Biochemist: A tryptophan sits in a loop at this site on a DUF4304 domain-containing protein from Alphaproteobacteria. How does our 89-residue minibinder meet it?

Target: MFDAQAIDETALRRGFQRKGKTYWMRRTDDFVQLVNLQGSAWSSSQTYLNFGMWPLALGEPKSLAESKMMFRTRAEDLGAADPDALFDAADRLQSLRDLRAALAARSVSGLVSVELRRLLDG

Starting binder: MTREEVLKKIKKDLKKGKYDIEGHAKLAKKVIKKKAEKYRKTKNEKILEEIENFKKRLFKVLAPVYEGTSFFRDFKENFKELIEKLVNQ

Folding the sequences together gives this model.
């Protein structure tokens, strides 16, 4: 179970801004990066720590909803056991080059939209 | 929505790159809740077969996109758990 206060402390130190109670956002040269603490649709006792990215090369995102991000992953899929590890992974994924390399090396996994895949391949 | 309509919508969404597993879960849960209620009222074992068939087909539709992710592992575990809860209610 992730702790929103612990997330907030490390997110703020790394230049994320809190957006409401459960969303944290940072802008890099290539991405809007989003972290959110999500309650499970299956069980009220389960939460997920999500990480998502929107590539700025495709314009500004119309929505910061986690489900609309073009790269979507979770702490577990990043191998992150705690919030610090998740934000370390986010720090390593700040450019298109970073994401391309990490996916090619299989050091991260996640859902990559068709549009983002085309951008990474191009 | 019927079982067939849900599977068709999910296939269509995934072909377009719309990976809305949360919305897809919501649709699938509605199907199972309705079927499980009928099972509990009638004890018709064919309904259990329909539920199991739907689950197998649903996982086959999702697997090409989601295999190897925590999204799919959590989906599968929770969906199975929901079925057990509802049919034994």
């Amino acid at each position: 179970m992730f702790d929103a206060q612990a997330i907030d402390e490390t997110a703020l130190r790394r230049g994320f801004q809190r957006k409401g109670k459960t969303y944290w956002m940072r802008r890099t040269d290539d991405f809007v990066q989003l972290v959110n603490l999500q309650g499970s649709a299956w069980s009220s006792s389960q939460t997920y720590l999500n990480f998502g990215m929107w590539p700025l090369a495709l314009g500004e995102p119309k929505s910061l909803a986690e489900s609309k991000m073009m790269f979507r992953t979770r702490a577990e899929d990043l191998g992150a056991a705690d919030p610090d590890a998740l934000f370390d992974a986010a720090d390593r994924l700040q450019s298109l080059r970073d994401l391309r390399a990490a996916l090619a090396a299989r050091s991260v996994s996640g859902l990559v939209s068709v549009e983002l895949r085309r951008l990474l391949d191009g | 929505m019927t079982r067939e309509e849900v599977l068709k919508k999910i296939k269509k969404d995934l072909k377009k790159g719309k990976y809305d597993i949360e919305g897809h879960a919501k649709l699938a849960k509605k199907v199972i809740k309705k079927k499980a209620e009928k099972y509990r009222k009638t004890k018709n074992e064919k309904i259990l077969e329909e539920i199991e068939n739907f689950k197998k087909r649903l996982f086959k539709v999702l697997a090409p996109v989601y295999e190897g992710t925590s999204f799919f592992r959590d989906f599968k575990e929770n969906f199975k758990e929901l079925i057990e809860k509802l049919v034994n209610q």

Structural biologist: The binder's Ala25, Lys29, Phe75, Asn78 and Phe79 gather around that residue, Trp42, while its Phe71 lies against a target strand. All structures and binding outcomes here are computed, not measured. Each step is compared with the reference, the best design so far.

Biochemist: Is F71V a gain or a loss for binding?

Structural biologist: A large predicted loss. Phe71 rests against the target's Arg72, Thr73, Arg74 and Leu111. Valine probably cannot span that surface, and the variant has no reliable placement.

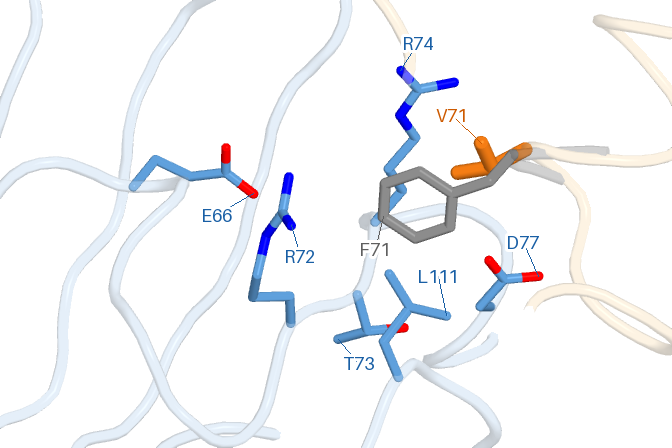
F71V, with the old side chain gray, the new one orange, and target residues including Arg72, Arg74 and Leu111 blue. Throughout, dashed lines are the polar contacts of just the one model drawn; the description keeps to bonds found in a majority of the models.

Biochemist: Is the binder improved by V65M?

Structural biologist: It appears not; predicted binding hardly changes. Either side chain in helix 3 only grazes target Leu111. Elsewhere, binder Tyr19 picks up target Ser113, while binder Asp74 nears the like-charged target Glu76. Valine stays.

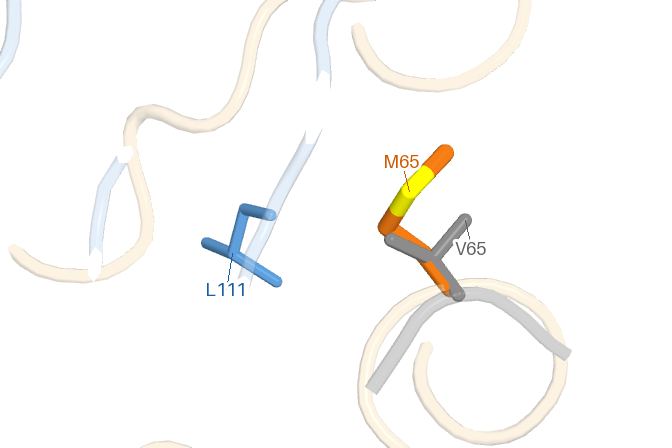
V65M beside target Leu111.

Biochemist: Does F75G reduce binding?

Structural biologist: Yes, sharply, in the prediction. Phe75 in helix 4 presses against target Trp42. Glycine removes the ring and may also loosen the helix, and no credible complex emerges.

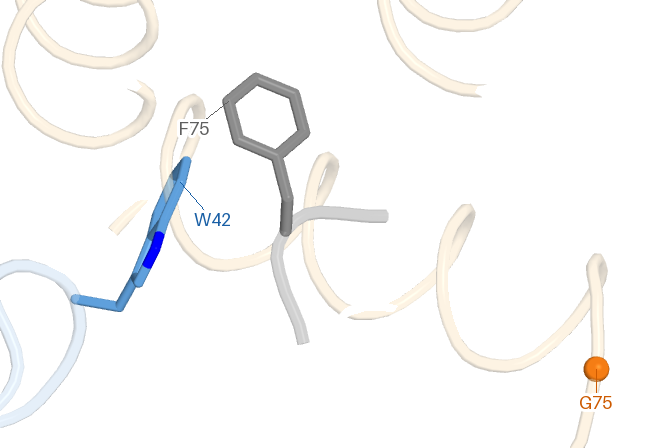
F75G laid onto the reference pose, beside target Trp42.

Biochemist: Your verdict on K29Y+F75M: tighter, looser or the same?

Structural biologist: Looser, as modelled. Both original residues touch target Trp42, and Lys29 in helix 2 hydrogen-bonds to the backbone of target Ala41. The new contacts are uncertain, and neither mutation can be blamed alone.

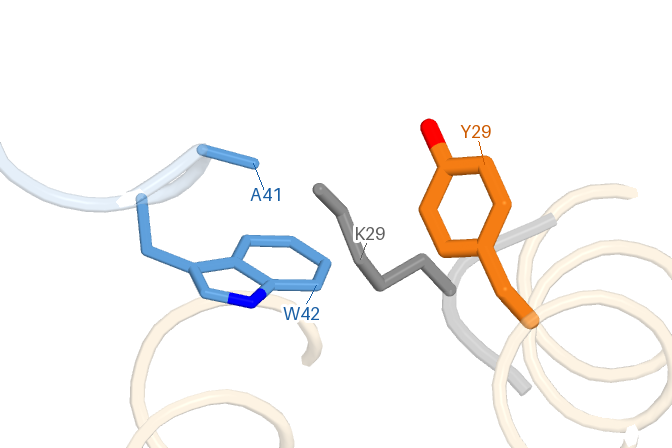
K29Y with target Ala41 and Trp42.

Biochemist: Is G68Q beneficial, detrimental or neutral?

Structural biologist: Neutral, by prediction. This loop glycine merely brushes target Asp77, and glutamine does no more at target Ser109, so there seems little to gain. The starting design remains the reference.

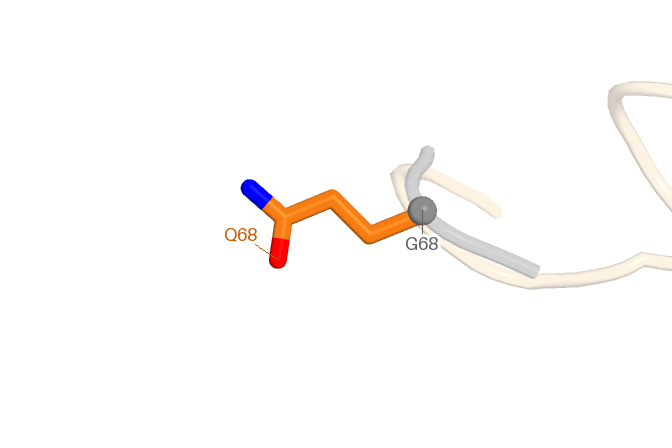
G68Q, with no target residue close enough to draw.

Biochemist: Would you call N78Y+F79M a gain or a loss?

Structural biologist: A predicted loss. Asn78 and Phe79 in helix 4 both lean on target Trp42. Enlarging one and taking the ring from the other may spoil that fit, but the variant's position is too doubtful to tell.

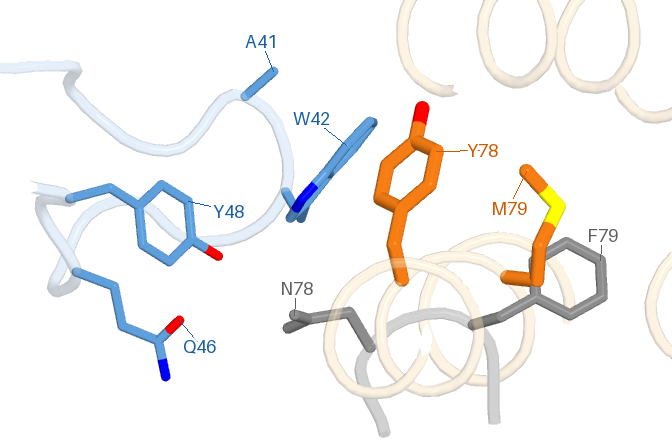
N78Y+F79M near target Trp42, Gln46 and Tyr48.

Biochemist: Does S70N+F71V improve the binder?

Structural biologist: It appears not; computed binding is far worse. Ser70 in helix 4 touches target Glu76 and hydrogen-bonds to target Asp77, but the variant finds no convincing pose. F71V alone is already very damaging, so we learn little about asparagine.

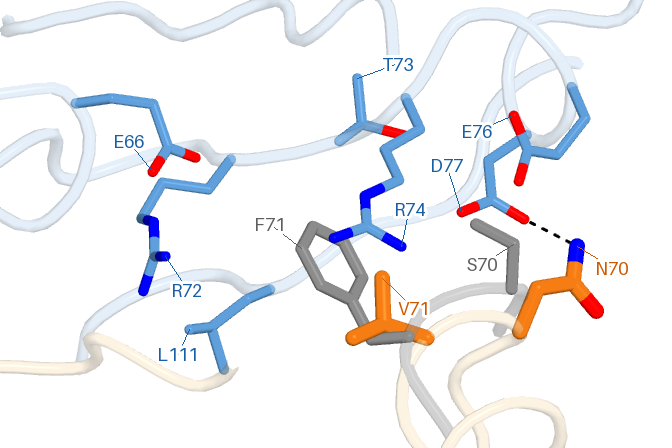
S70N+F71V with target Arg74, Glu76, Asp77 and Leu111.

Biochemist: Does F71G+F75G reduce binding?

Structural biologist: Yes, a steep drop is expected. The binder loses both its ring against the target strand and a ring against target Trp42, and cannot be placed with confidence. The glycines may also destabilize helix 4.

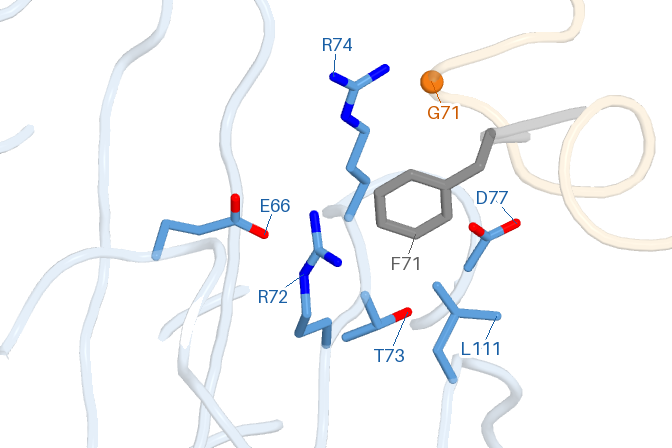
F71G facing target Arg72, Thr73, Arg74 and Leu111.

Biochemist: Tighter, looser or the same with G68N+F71T?

Structural biologist: Predicted looser. Asn68 makes no consistent contact, and Thr71 keeps only target Arg74 among the ring's partners. Binder Glu22 also trades its salt bridge with target Arg72 for contacts with target Ala41 and Tyr48. Lost ring packing is a plausible cause, though neither mutation is isolated.

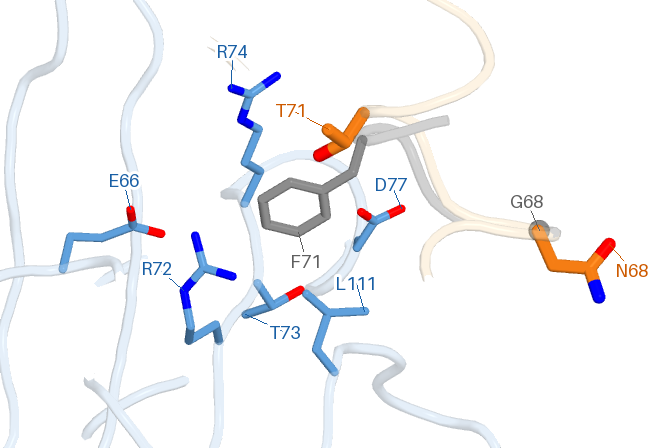
G68N+F71T near target Arg72, Arg74, Asp77 and Leu111.

Biochemist: Choose a label for F71N+R73Q: beneficial, detrimental or neutral.

Structural biologist: Detrimental, as computed. The ring goes, along with the charge that lets binder Arg73 form a salt bridge to target Glu76. Either could matter, and there is no dependable structure to show new contacts.

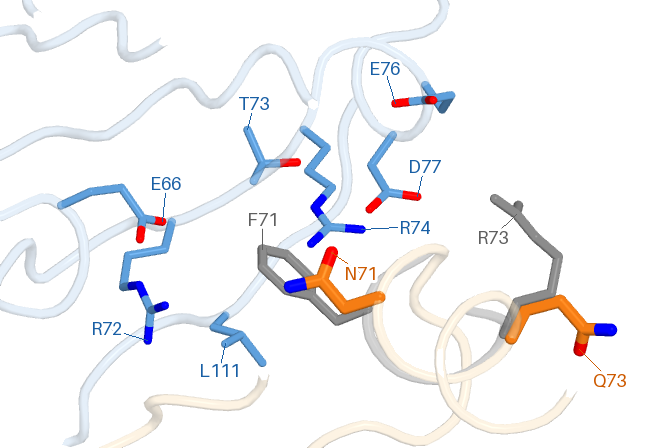
F71N+R73Q with target Arg72, Arg74 and Glu76.

Biochemist: In your view, is E22N a gain or a loss?

Structural biologist: A predicted gain. Glu22 in helix 2 pairs with target Arg72 but sits near the negative target Glu66. Asparagine instead nestles against the target's Gln38 and Ala41 and hydrogen-bonds to its backbone at Gly39 and Ala41. Binder Lys26 also reaches Ala41. The shorter side chain may escape repulsion while finding better partners. This becomes the reference.

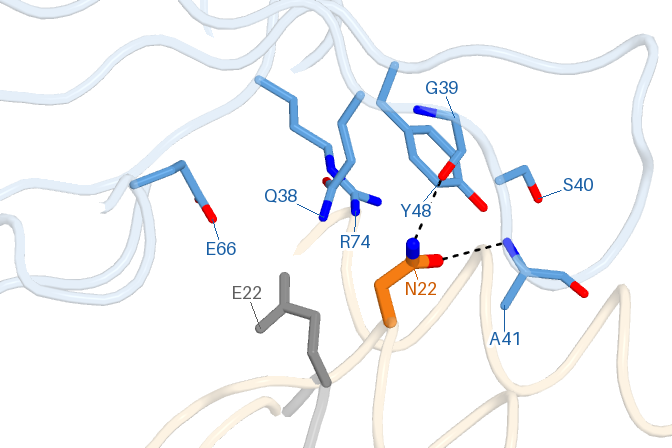
E22N among target Gln38, Gly39, Ala41 and Glu66.

Biochemist: Is that reference improved by N78T?

Structural biologist: It appears not; modelled binding worsens greatly. Asn78 lies against target Trp42, and threonine, which branches close to the backbone, may suit neither that space nor the helix. Its own contacts remain unresolved.

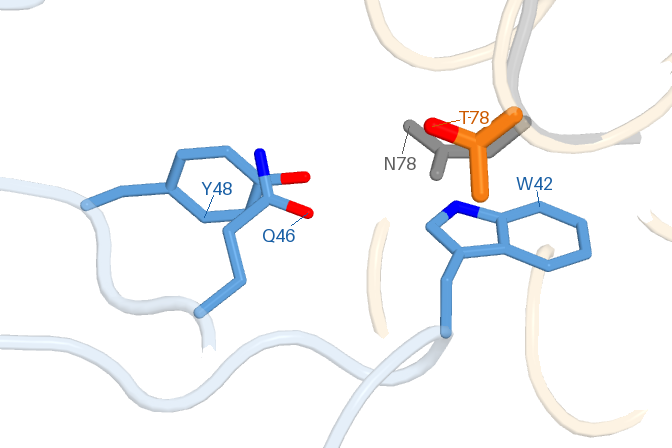
N78T beside target Trp42, Gln46 and Tyr48.

Biochemist: With Asn22 in the binder, does F71V reduce binding?

Structural biologist: Yes, the predicted loss is again large, with no trustworthy pose. Asn22 apparently cannot make up for the ring's packing against the target strand and Leu111.

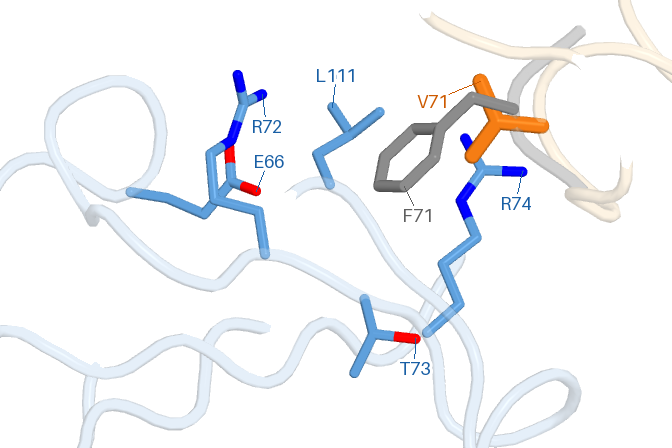
F71V with target Arg72, Thr73, Arg74 and Leu111.

Biochemist: Give a verdict on F71Y: tighter, looser or the same?

Structural biologist: Tighter, in the prediction. Tyrosine keeps a ring against the target's Thr73, Arg74 and Leu111, though not Arg72. Binder Lys29 returns to packing against target Trp42 in place of a backbone hydrogen bond. A hydroxyl may suit the strand's polar surroundings, but the contacts do not clearly explain the gain. Tyr71 joins Asn22 in the reference.

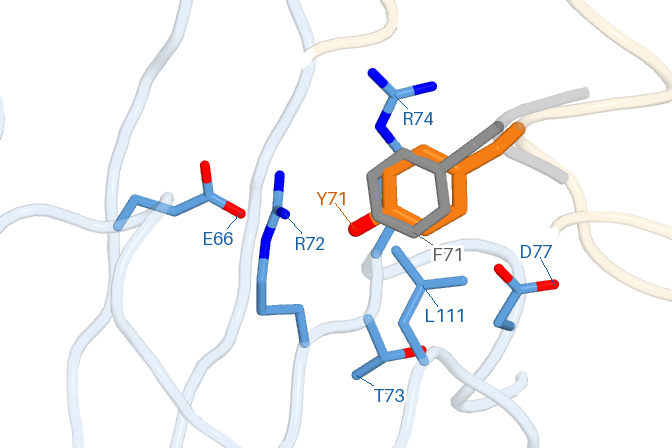
F71Y near target Glu66, Thr73, Arg74 and Leu111.

Biochemist: Which label fits F75L+F79Y: beneficial, detrimental or neutral?

Structural biologist: Strongly detrimental, as modelled. Both phenylalanines contact target Trp42. Leucine lacks a flat face, and tyrosine adds a hydroxyl that may not fit here. The variant has no well-defined pose, and the two effects cannot be separated.

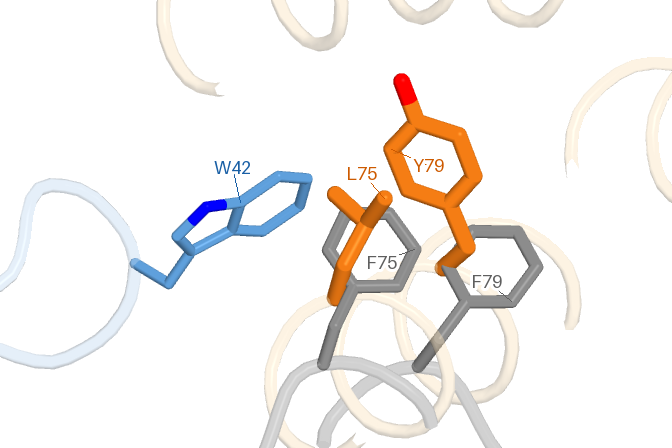
F75L+F79Y around target Trp42.

Biochemist: Is N22D+S70A a gain or a loss?

Structural biologist: A predicted gain, and both are kept. Asp22 hydrogen-bonds to target Gln38, replacing asparagine's bonds to the target backbone. Ala70 loses serine's side-chain bond to target Asp77, keeps the backbone one, and packs against target Arg74 instead of Glu76. Binder Tyr71 now hydrogen-bonds to target Glu66 and touches target Arg72, while binder Thr69 meets target Gly110. The pair may seat the ring better, but neither mutation earns the credit alone.

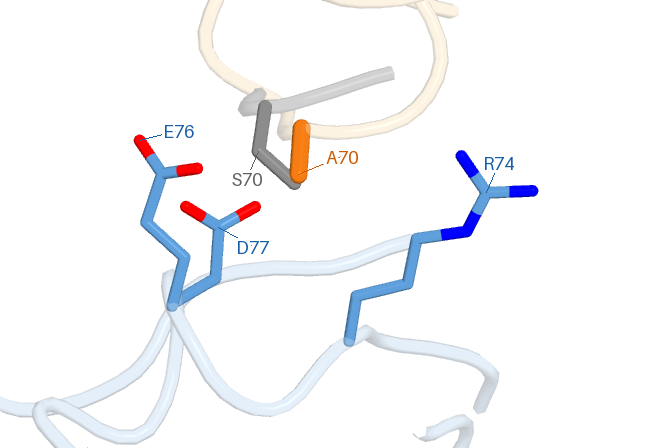
S70A with target Arg74, Glu76 and Asp77.

Biochemist: Which design is best overall?

Structural biologist: This one, carrying E22D+S70A+F71Y relative to the start. It is predicted to bind far better, with a confidently modelled interface.

Its sequence: MTREEVLKKIKKDLKKGKYDIDGHAKLAKKVIKKKAEKYRKTKNEKILEEIENFKKRLFKVLAPVYEGTAYFRDFKENFKELIEKLVNQ

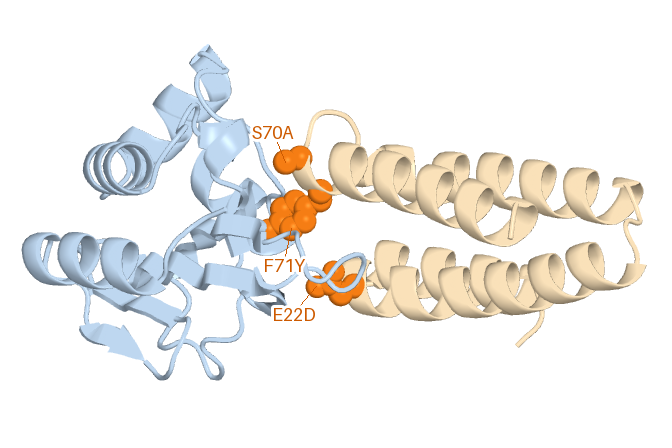
The whole final complex, with the target pale blue, the binder pale orange and the side chains changed by E22D+S70A+F71Y as orange spheres.

Biochemist: So what does this target want from a binder?

Structural biologist: The predictions favor aromatic packing in two places. Binder position 71 needs a ring across the target's Arg72, Thr73, Arg74 and Leu111, preferably tyrosine, which can also bond to target Glu66. Target Trp42 is best surrounded by the binder's Phe75, Asn78 and Phe79, with Ala25, Lys29 and Leu82 alongside. Of those, only 75 and 78 are shown to matter individually.

Around these patches, the predictions favor a short polar side chain at binder position 22, either asparagine or, together with Ala70, aspartate. The best design also keeps salt bridges from binder Arg73 to target Glu76 and Asp77, and from binder Asp74 to target Arg74. The single mutations at binder positions 65 and 68 offer little. Avoid small or nonaromatic residues at 71, glycine at 75 and threonine at 78, and be wary of even conservative swaps around the target's tryptophan.